Ranking minibinder variants against an antibiotic biosynthesis monooxygenase

An arginine stands out at this site on the antibiotic biosynthesis monooxygenase from Actinomycetes. It sits on a helix among leucine, alanine and proline residues, offering a binder both a positive charge and a long aliphatic stem.

Target sequence: MILRLWRGWTDPDLTAAYEELLTGRIAPAIMARGIPGLHDLTVLRRHPQELDPAEGGEVLTAMTFADLDAVAAFTGGDPRASVVPPAARALLTRFDAHSQHYTTVQRFGG

Starting binder, a helical design of 81 residues: SEELREAIRIARDRLTEREREVLRAYVRSPAMRRVFEAPLRRLGGDPEAVAEFIIEEVRWDLDFFGNDEEGLRKLLELLSR

Backbone model:
């Protein structure tokens, strides 16, 4: 199982708009494609106290995939490539040029 | 807003009929109208610039869903939610 992480940053006054776009539009569109091996997508907001006030917001998208072939199907080729619609690009001050991929070694839980 | 309506008119004139179906779905969606208001403010109320943004978004969505009839149907269904 592969965990794919991607971070985006916004000016402080645009974080809410970006989160609304991401949760209301982008994430549903990704899941609606029915990509084989895409298991789930989680949108996370970094705790503001960890950020400089001038940095605005940091939002993390975490996706789980069965394998790197599923990631490549999502990206259209290179698994590391970012997938950034124009609407998101318009709201972000910067974002990860490449996503990070982690192989699940072990999960602990109940 | 009047600027957003002008931007939509400009975008419509430059899109194919298939792309216009997506644009019409955008206009009916309160969520999508809100998405375009933020760029409108950042671009100083310039309808031409916002129209180019709208066109780019329509084309990205269609490409993301595969640029075919099934993809269009999926996209339109998503926008109707």
């Amino acid at each position: 199982m592969i965990l794919r992480l991607w971070r985006g940053w916004t000016d402080p006054d645009l974080t809410a708009a970006y989160e609304e776009l991401l949760t209301g539009r982008i994430a549903p569109a990704i899941m609606a494609r029915g990509i084989p091996g895409l298991h789930d997508l989680t949108v996370l907001r970094r705790h503001p106290q960890e950020l400089d006030p001038a940095e605005g917001g940091e939002v993390l998208t975490a996706m789980t995939f069965a394998d790197l072939d599923a990631v490549a199907a999502f990206t259209g080729g290179d698994p590391r490539a970012s997938v950034v619609p124009p609407a998101a690009r318009a709201l972000l001050t910067r974002f990860d040029a490449h996503s990070q991929h982690y192989t699940t070694v072990q999960r602990f839980g109940g | 807003s009047e600027e957003l309506r002008e931007a939509i008119r400009i975008a419509r004139d430059r899109l194919t009929e298939r792309e216009r179906e997506v644009l019409r779905a955008y206009v009916r969606s309160p969520a999508m109208r809100r998405v375009f208001e933020a760029p409108l403010r950042r671009l100083g109320g310039d309808p031409e610039a916002v129209a180019e943004f709208i066109i780019e978004e329509v084309r990205w969505d269609l490409d993301f869903f595969g640029n075919d009839e099934e993809g269009l149907r999926k996209l339109l269904e998503l926008l109707s939610r």

That arginine is the target's R25. Each variant below was made from the current lead, meaning the best design up to that point, and compared with it. All structures and binding outcomes here were computed, and it would take experiments to confirm them.

1. W60L changed a tryptophan on binder helix 4 that rested against target V83, P85 and P86. When introduced into this binder, the mutation was predicted to impair binding. No reliable bound structure emerged, so the leucine's contacts were unknown. Prolines stack well against aromatic faces, and the loss of a flat ring was a plausible cause.

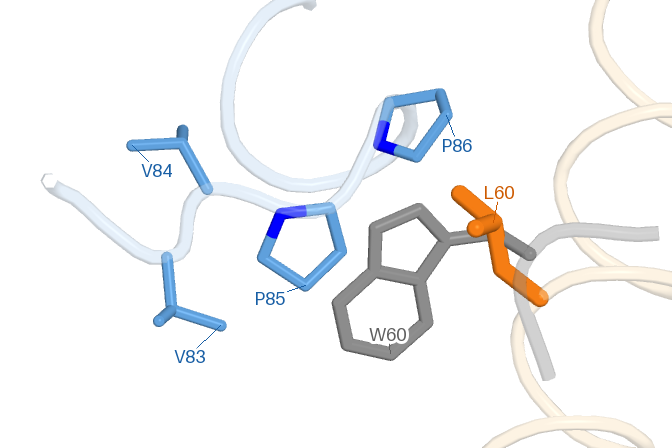
W60L is shown with the old side chain in gray, the new one in orange, and target V83, V84, P85 and P86 in blue. Dashes in these pictures mark polar contacts in a single prediction; the text follows the consensus of the predictions, so the two can differ.

2. E57L replaced a helix 4 glutamate that touched target A87 and hydrogen bonded to its backbone. In simulations of the complex, the variant bound about as favorably as the current lead, and it was not kept. Leucine still touched A87 but could not make the hydrogen bond, and binder F64 lost its backbone hydrogen bond to target R33. Nonpolar contact may have offset those losses.

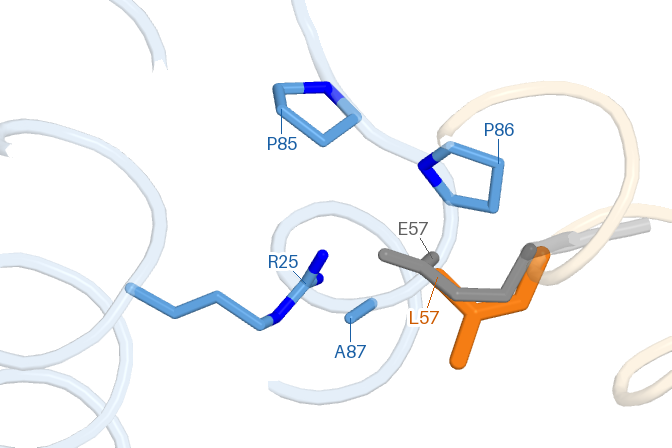
E57L is shown with target R25, P85, P86 and A87.

3. F53Q put a polar amide on helix 4 where phenylalanine had packed against target P86 and A90. With this mutation, engagement with the target was predicted to be preserved, and the current lead stayed in place. Glutamine only grazed A90, which suggested that the ring had brought little net benefit despite its contacts.

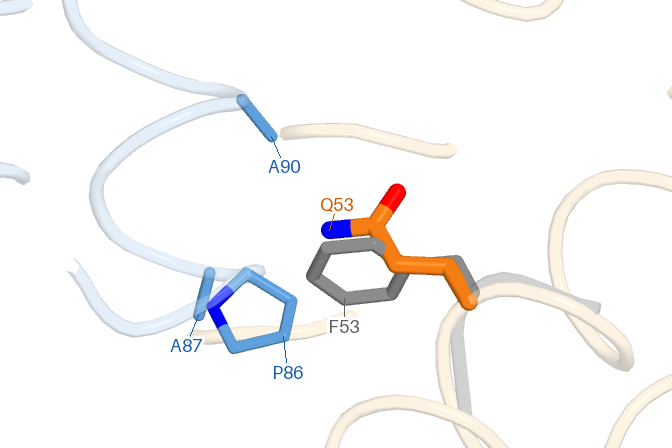
F53Q is shown with target P86, A87 and A90.

4. V35I enlarged a helix 3 valine that contacted target L21 and A87. Given this mutation, the model expected essentially unaltered binding, so valine stayed. Isoleucine kept the contact with L21 but not the one with A87. This nonpolar patch apparently accepted an extra carbon without rewarding it.

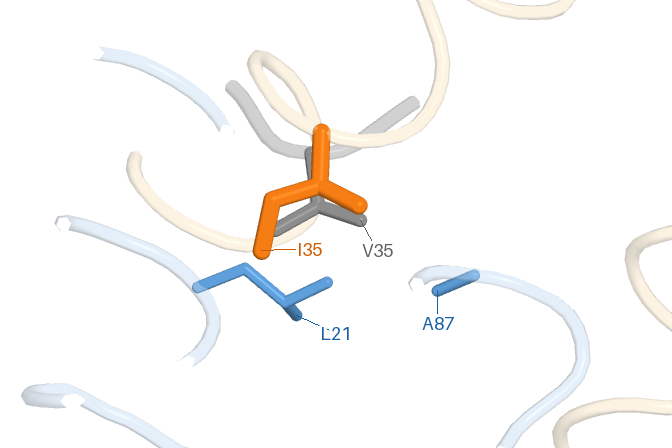
V35I is shown with target L21 and A87.

5. F65P changed a phenylalanine late in helix 4 that lay against target A29 and A32. The prediction placed the variant below the current lead. Its position on the target was too uncertain to assign contacts. Proline removes both the broad ring and a backbone hydrogen bond donor, so lost packing, a distorted helix or both could have been responsible.

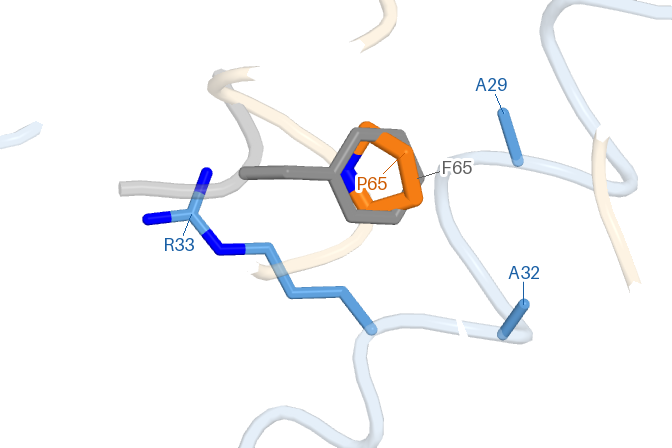
F65P is shown with target A29, A32 and R33.

6. D61R reversed the charge of a helix 4 aspartate that formed a salt bridge with target R25. The binder with this mutation was a weaker predicted hit than the current lead. The model did not settle on a dependable complex. A likely explanation was that a bulky, positive side chain now faced the equally positive R25.

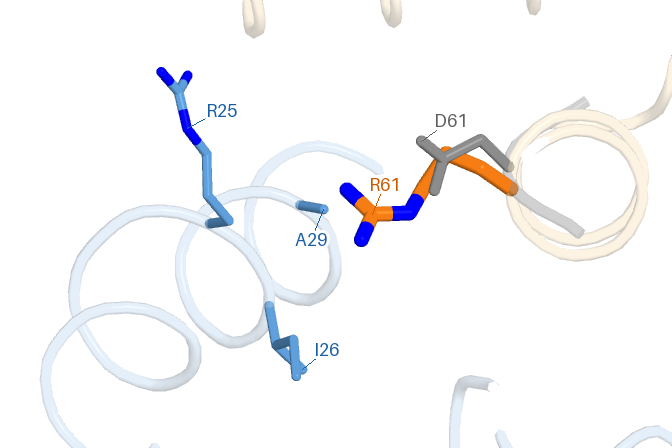
D61R is shown with target R25, I26 and A29.

7. E57R returned to the helix 4 glutamate that contacted target A87 and its backbone. Once introduced, the arginine impaired computed binding, and no trustworthy arrangement of the two chains was found. Since leucine had been tolerated here, losing the glutamate's hydrogen bond was not a sufficient explanation. Arginine's length, or its positive charge near target R25, fitted both results better.

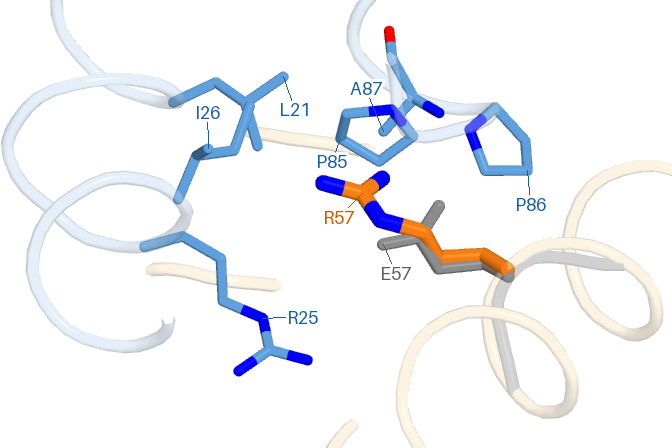
The E57R variant is laid onto the earlier design's pose, with target L21, R25, I26, P85, P86 and A87.

8. W60F put a smaller aromatic in place of the helix 4 tryptophan that covered target V83, P85 and P86. The simulated variant bound about as well as the current lead and was not carried forward. Phenylalanine contacted target V84, P85 and P86, while binder V35 lost touch with target L21. Taken with W60L, this suggested that the proline pair favored an aromatic face but did not require an indole.

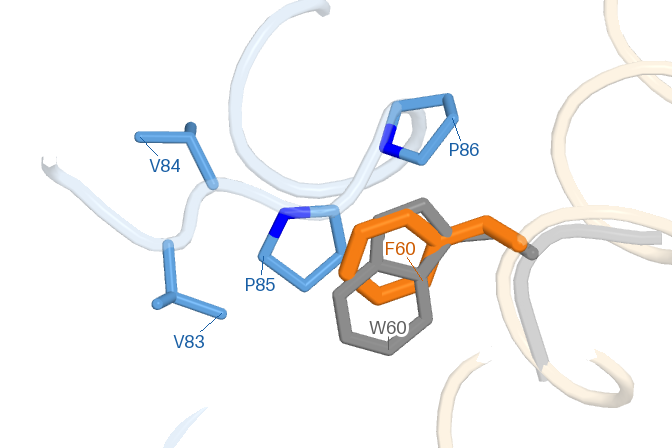
W60F is shown with target V83, V84, P85 and P86.

9. F64V shortened a helix 4 phenylalanine that nestled among target A29, I30, R33 and F74 and made a backbone hydrogen bond to R33. Against the target, the mutation was predicted to weaken engagement. There was no convincing bound structure to inspect. Valine may have been too short to reach this patch, and its beta branching also suits helices poorly.

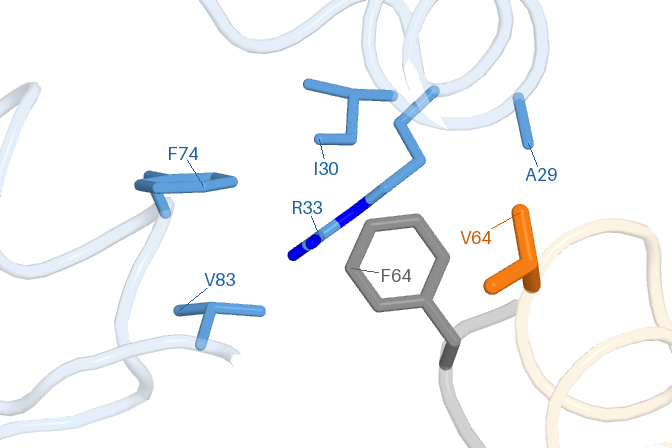
F64V is shown with target A29, I30, R33, F74 and V83.

10. L75V altered a helix 5 leucine that had no consistent contact with the target. Given this mutation, the model expected diminished binding. It could not place the variant with confidence, and the contacts did not explain the result. One possibility was that leucine supported the packing of the binder's own helices.

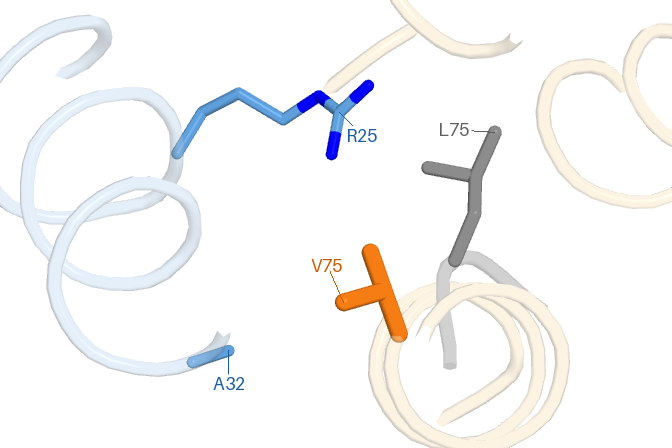
The L75V variant is laid onto the earlier design's pose, with target R25 and A32.

11. F64E put a negative charge on helix 4 where phenylalanine had touched target A29, I30, R33 and F74. The calculation placed it roughly level with the current lead, which was still the starting design. Glutamate retained only the packing against R33. Lost aromatic contacts alone therefore could not account for F64V. Glutamate may have compensated through its greater reach, its preference for helices or general attraction to R33, although no salt bridge was modelled.

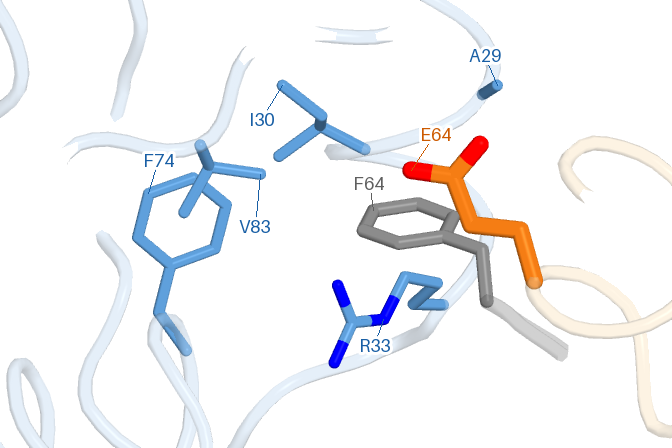
F64E is shown with target A29, I30, R33, F74 and V83.

12. F53I exchanged the helix 4 ring lying on target P86 and A90 for a branched aliphatic side chain. This binder was a far stronger predicted hit and became the current lead. Isoleucine packed against A90 alone, and binder F64 lost its backbone hydrogen bond to target R33, so the contacts did not explain such a large gain. Since glutamine had been neutral, simply removing the ring seemed insufficient. A side chain both compact and nonpolar may have let the helix sit more comfortably.

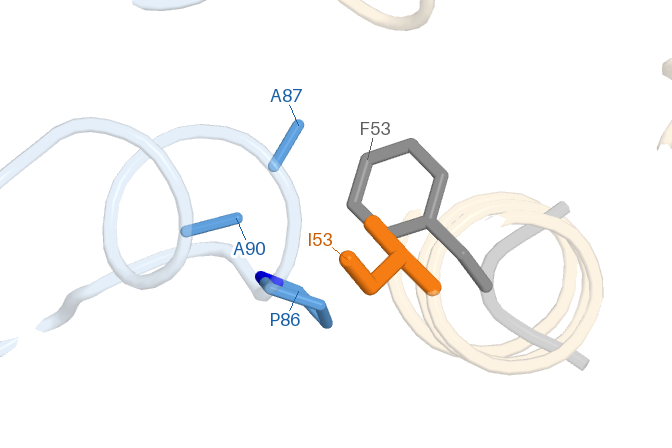
F53I is shown with target P86, A87 and A90.

13. E56V, made on the F53I background, replaced a helix 4 glutamate that leaned on target P86. In the simulated complex, the variant bound far less favorably than the current lead. Valine still touched P86, but binder I53 lost its contact with target A90. A beta-branched residue one turn from I53 may have shifted the helix enough to spoil that fit.

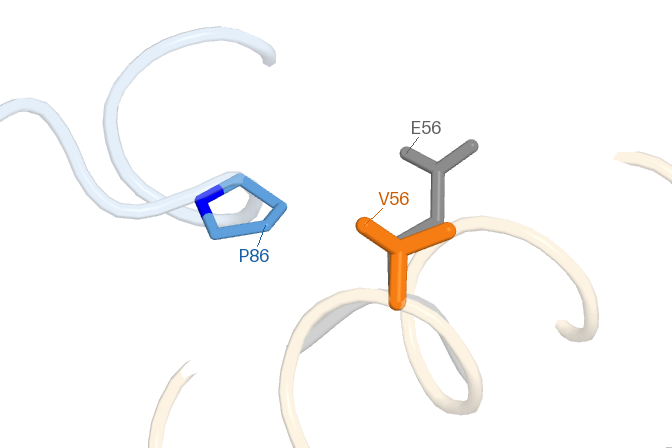
E56V is shown with target P86.

14. R73E reversed the charge of a helix 5 arginine that made no lasting target contact. Introduced into the current lead, it was predicted to impair binding and was dropped. The glutamate made no lasting contact either, while binder A31 came away from target E20. Any effect was presumably indirect, perhaps through the binder's internal charge pairing, and the contacts left the cause open.

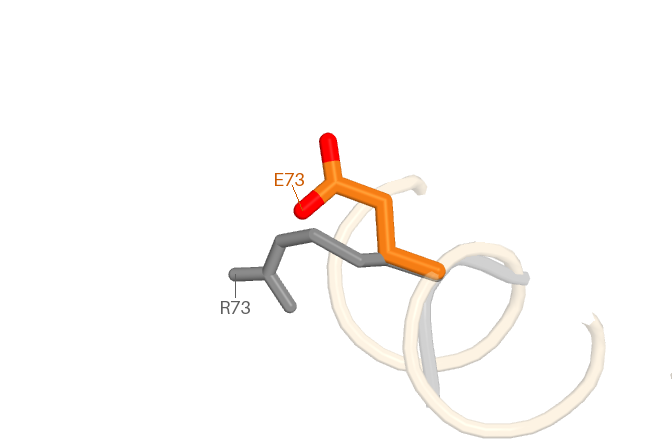
R73E is shown with no target residue close enough to be drawn.

15. D61L put a hydrophobic residue in place of the helix 4 aspartate that paired with target R25. With this mutation, predicted engagement was enhanced, and F53I/D61L became the current lead. Leucine itself only brushed target A29, but its surroundings rearranged. Binder Y26 gained packing and a backbone hydrogen bond with target R25, and binder M32 reached target E20. Meanwhile, binder E57 lost a salt bridge it had made with R25 in the preceding lead, and binder A31 and F64 lost contact with target E20 and A29, respectively. Removing the aspartate may have freed R25 to settle against Y26. D61R had also removed it, but added a positive charge that probably outweighed any such benefit.

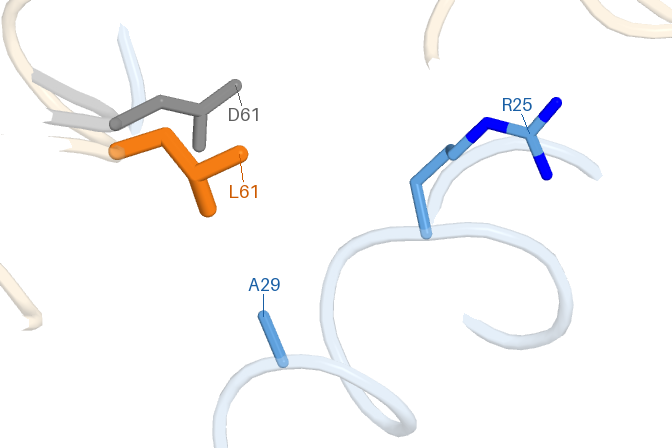
D61L is shown with target R25 and A29.

16. P39I replaced a proline within helix 3 that contacted target A90 and L91. Given this mutation, the model expected improved binding, and it was carried forward. Isoleucine kept both contacts and added target A87. Binder R42 left target L14 and formed hydrogen bonds to the backbone of target L91 and L92. Broader nonpolar contact probably helped, and a more regular helix may have positioned R42, though this single mutation could not separate the two effects.

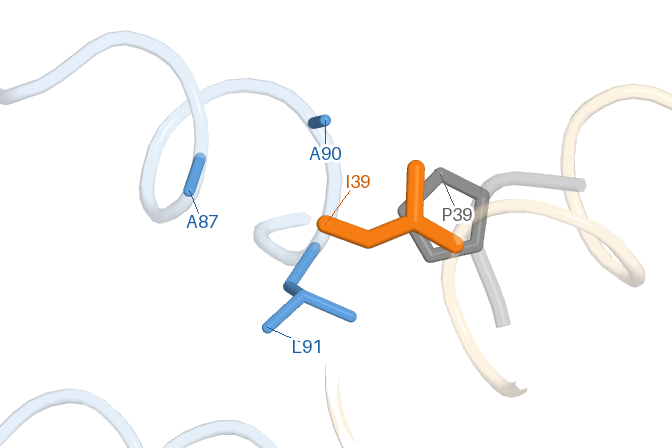
P39I is shown with target A87, A90 and L91.

The best design overall was P39I/F53I/D61L, which had a confidently modelled interface and far better predicted binding than the start.

Final sequence: SEELREAIRIARDRLTEREREVLRAYVRSPAMRRVFEAILRRLGGDPEAVAEIIIEEVRWLLDFFGNDEEGLRKLLELLSR

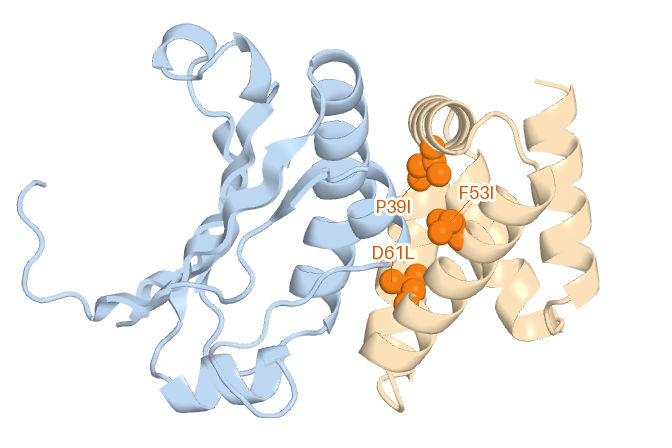
The whole final complex is shown with the target in pale blue, the binder in pale orange, and the side chains that differ from the start as orange spheres.

For this target, the predictions favored branched aliphatic side chains against the patch formed by A87, A90 and L91. Isoleucine at binder position 53 gave the largest gain, and isoleucine at 39 added to it, with binder R42 bonding to the adjacent target backbone. Over the target's P85 and P86, they favored an aromatic at binder position 60, either tryptophan or phenylalanine, and glutamate over valine at 56.

Near target R25, the predictions preferred leucine at binder position 61 to a salt-bridging aspartate, with binder A25, Y26, M32 and L79 contacting the arginine in the final model. Binder V35 covered target A17, E20 and L21, while binder F64 and F65 covered the patch around target R33, although position 64 had also tolerated glutamate. Salt bridges joined binder R34 to target E20 and binder D68 to target R33, but no variant tested them.

The choices to avoid on the binder, as far as the predictions went, were arginine at 57 or 61, leucine at 60, valine at 56 or 64, and proline at 65. They also favored keeping the binder's R73 and L75, where mutations weakened computed binding even though neither residue had a steady target contact when it was changed.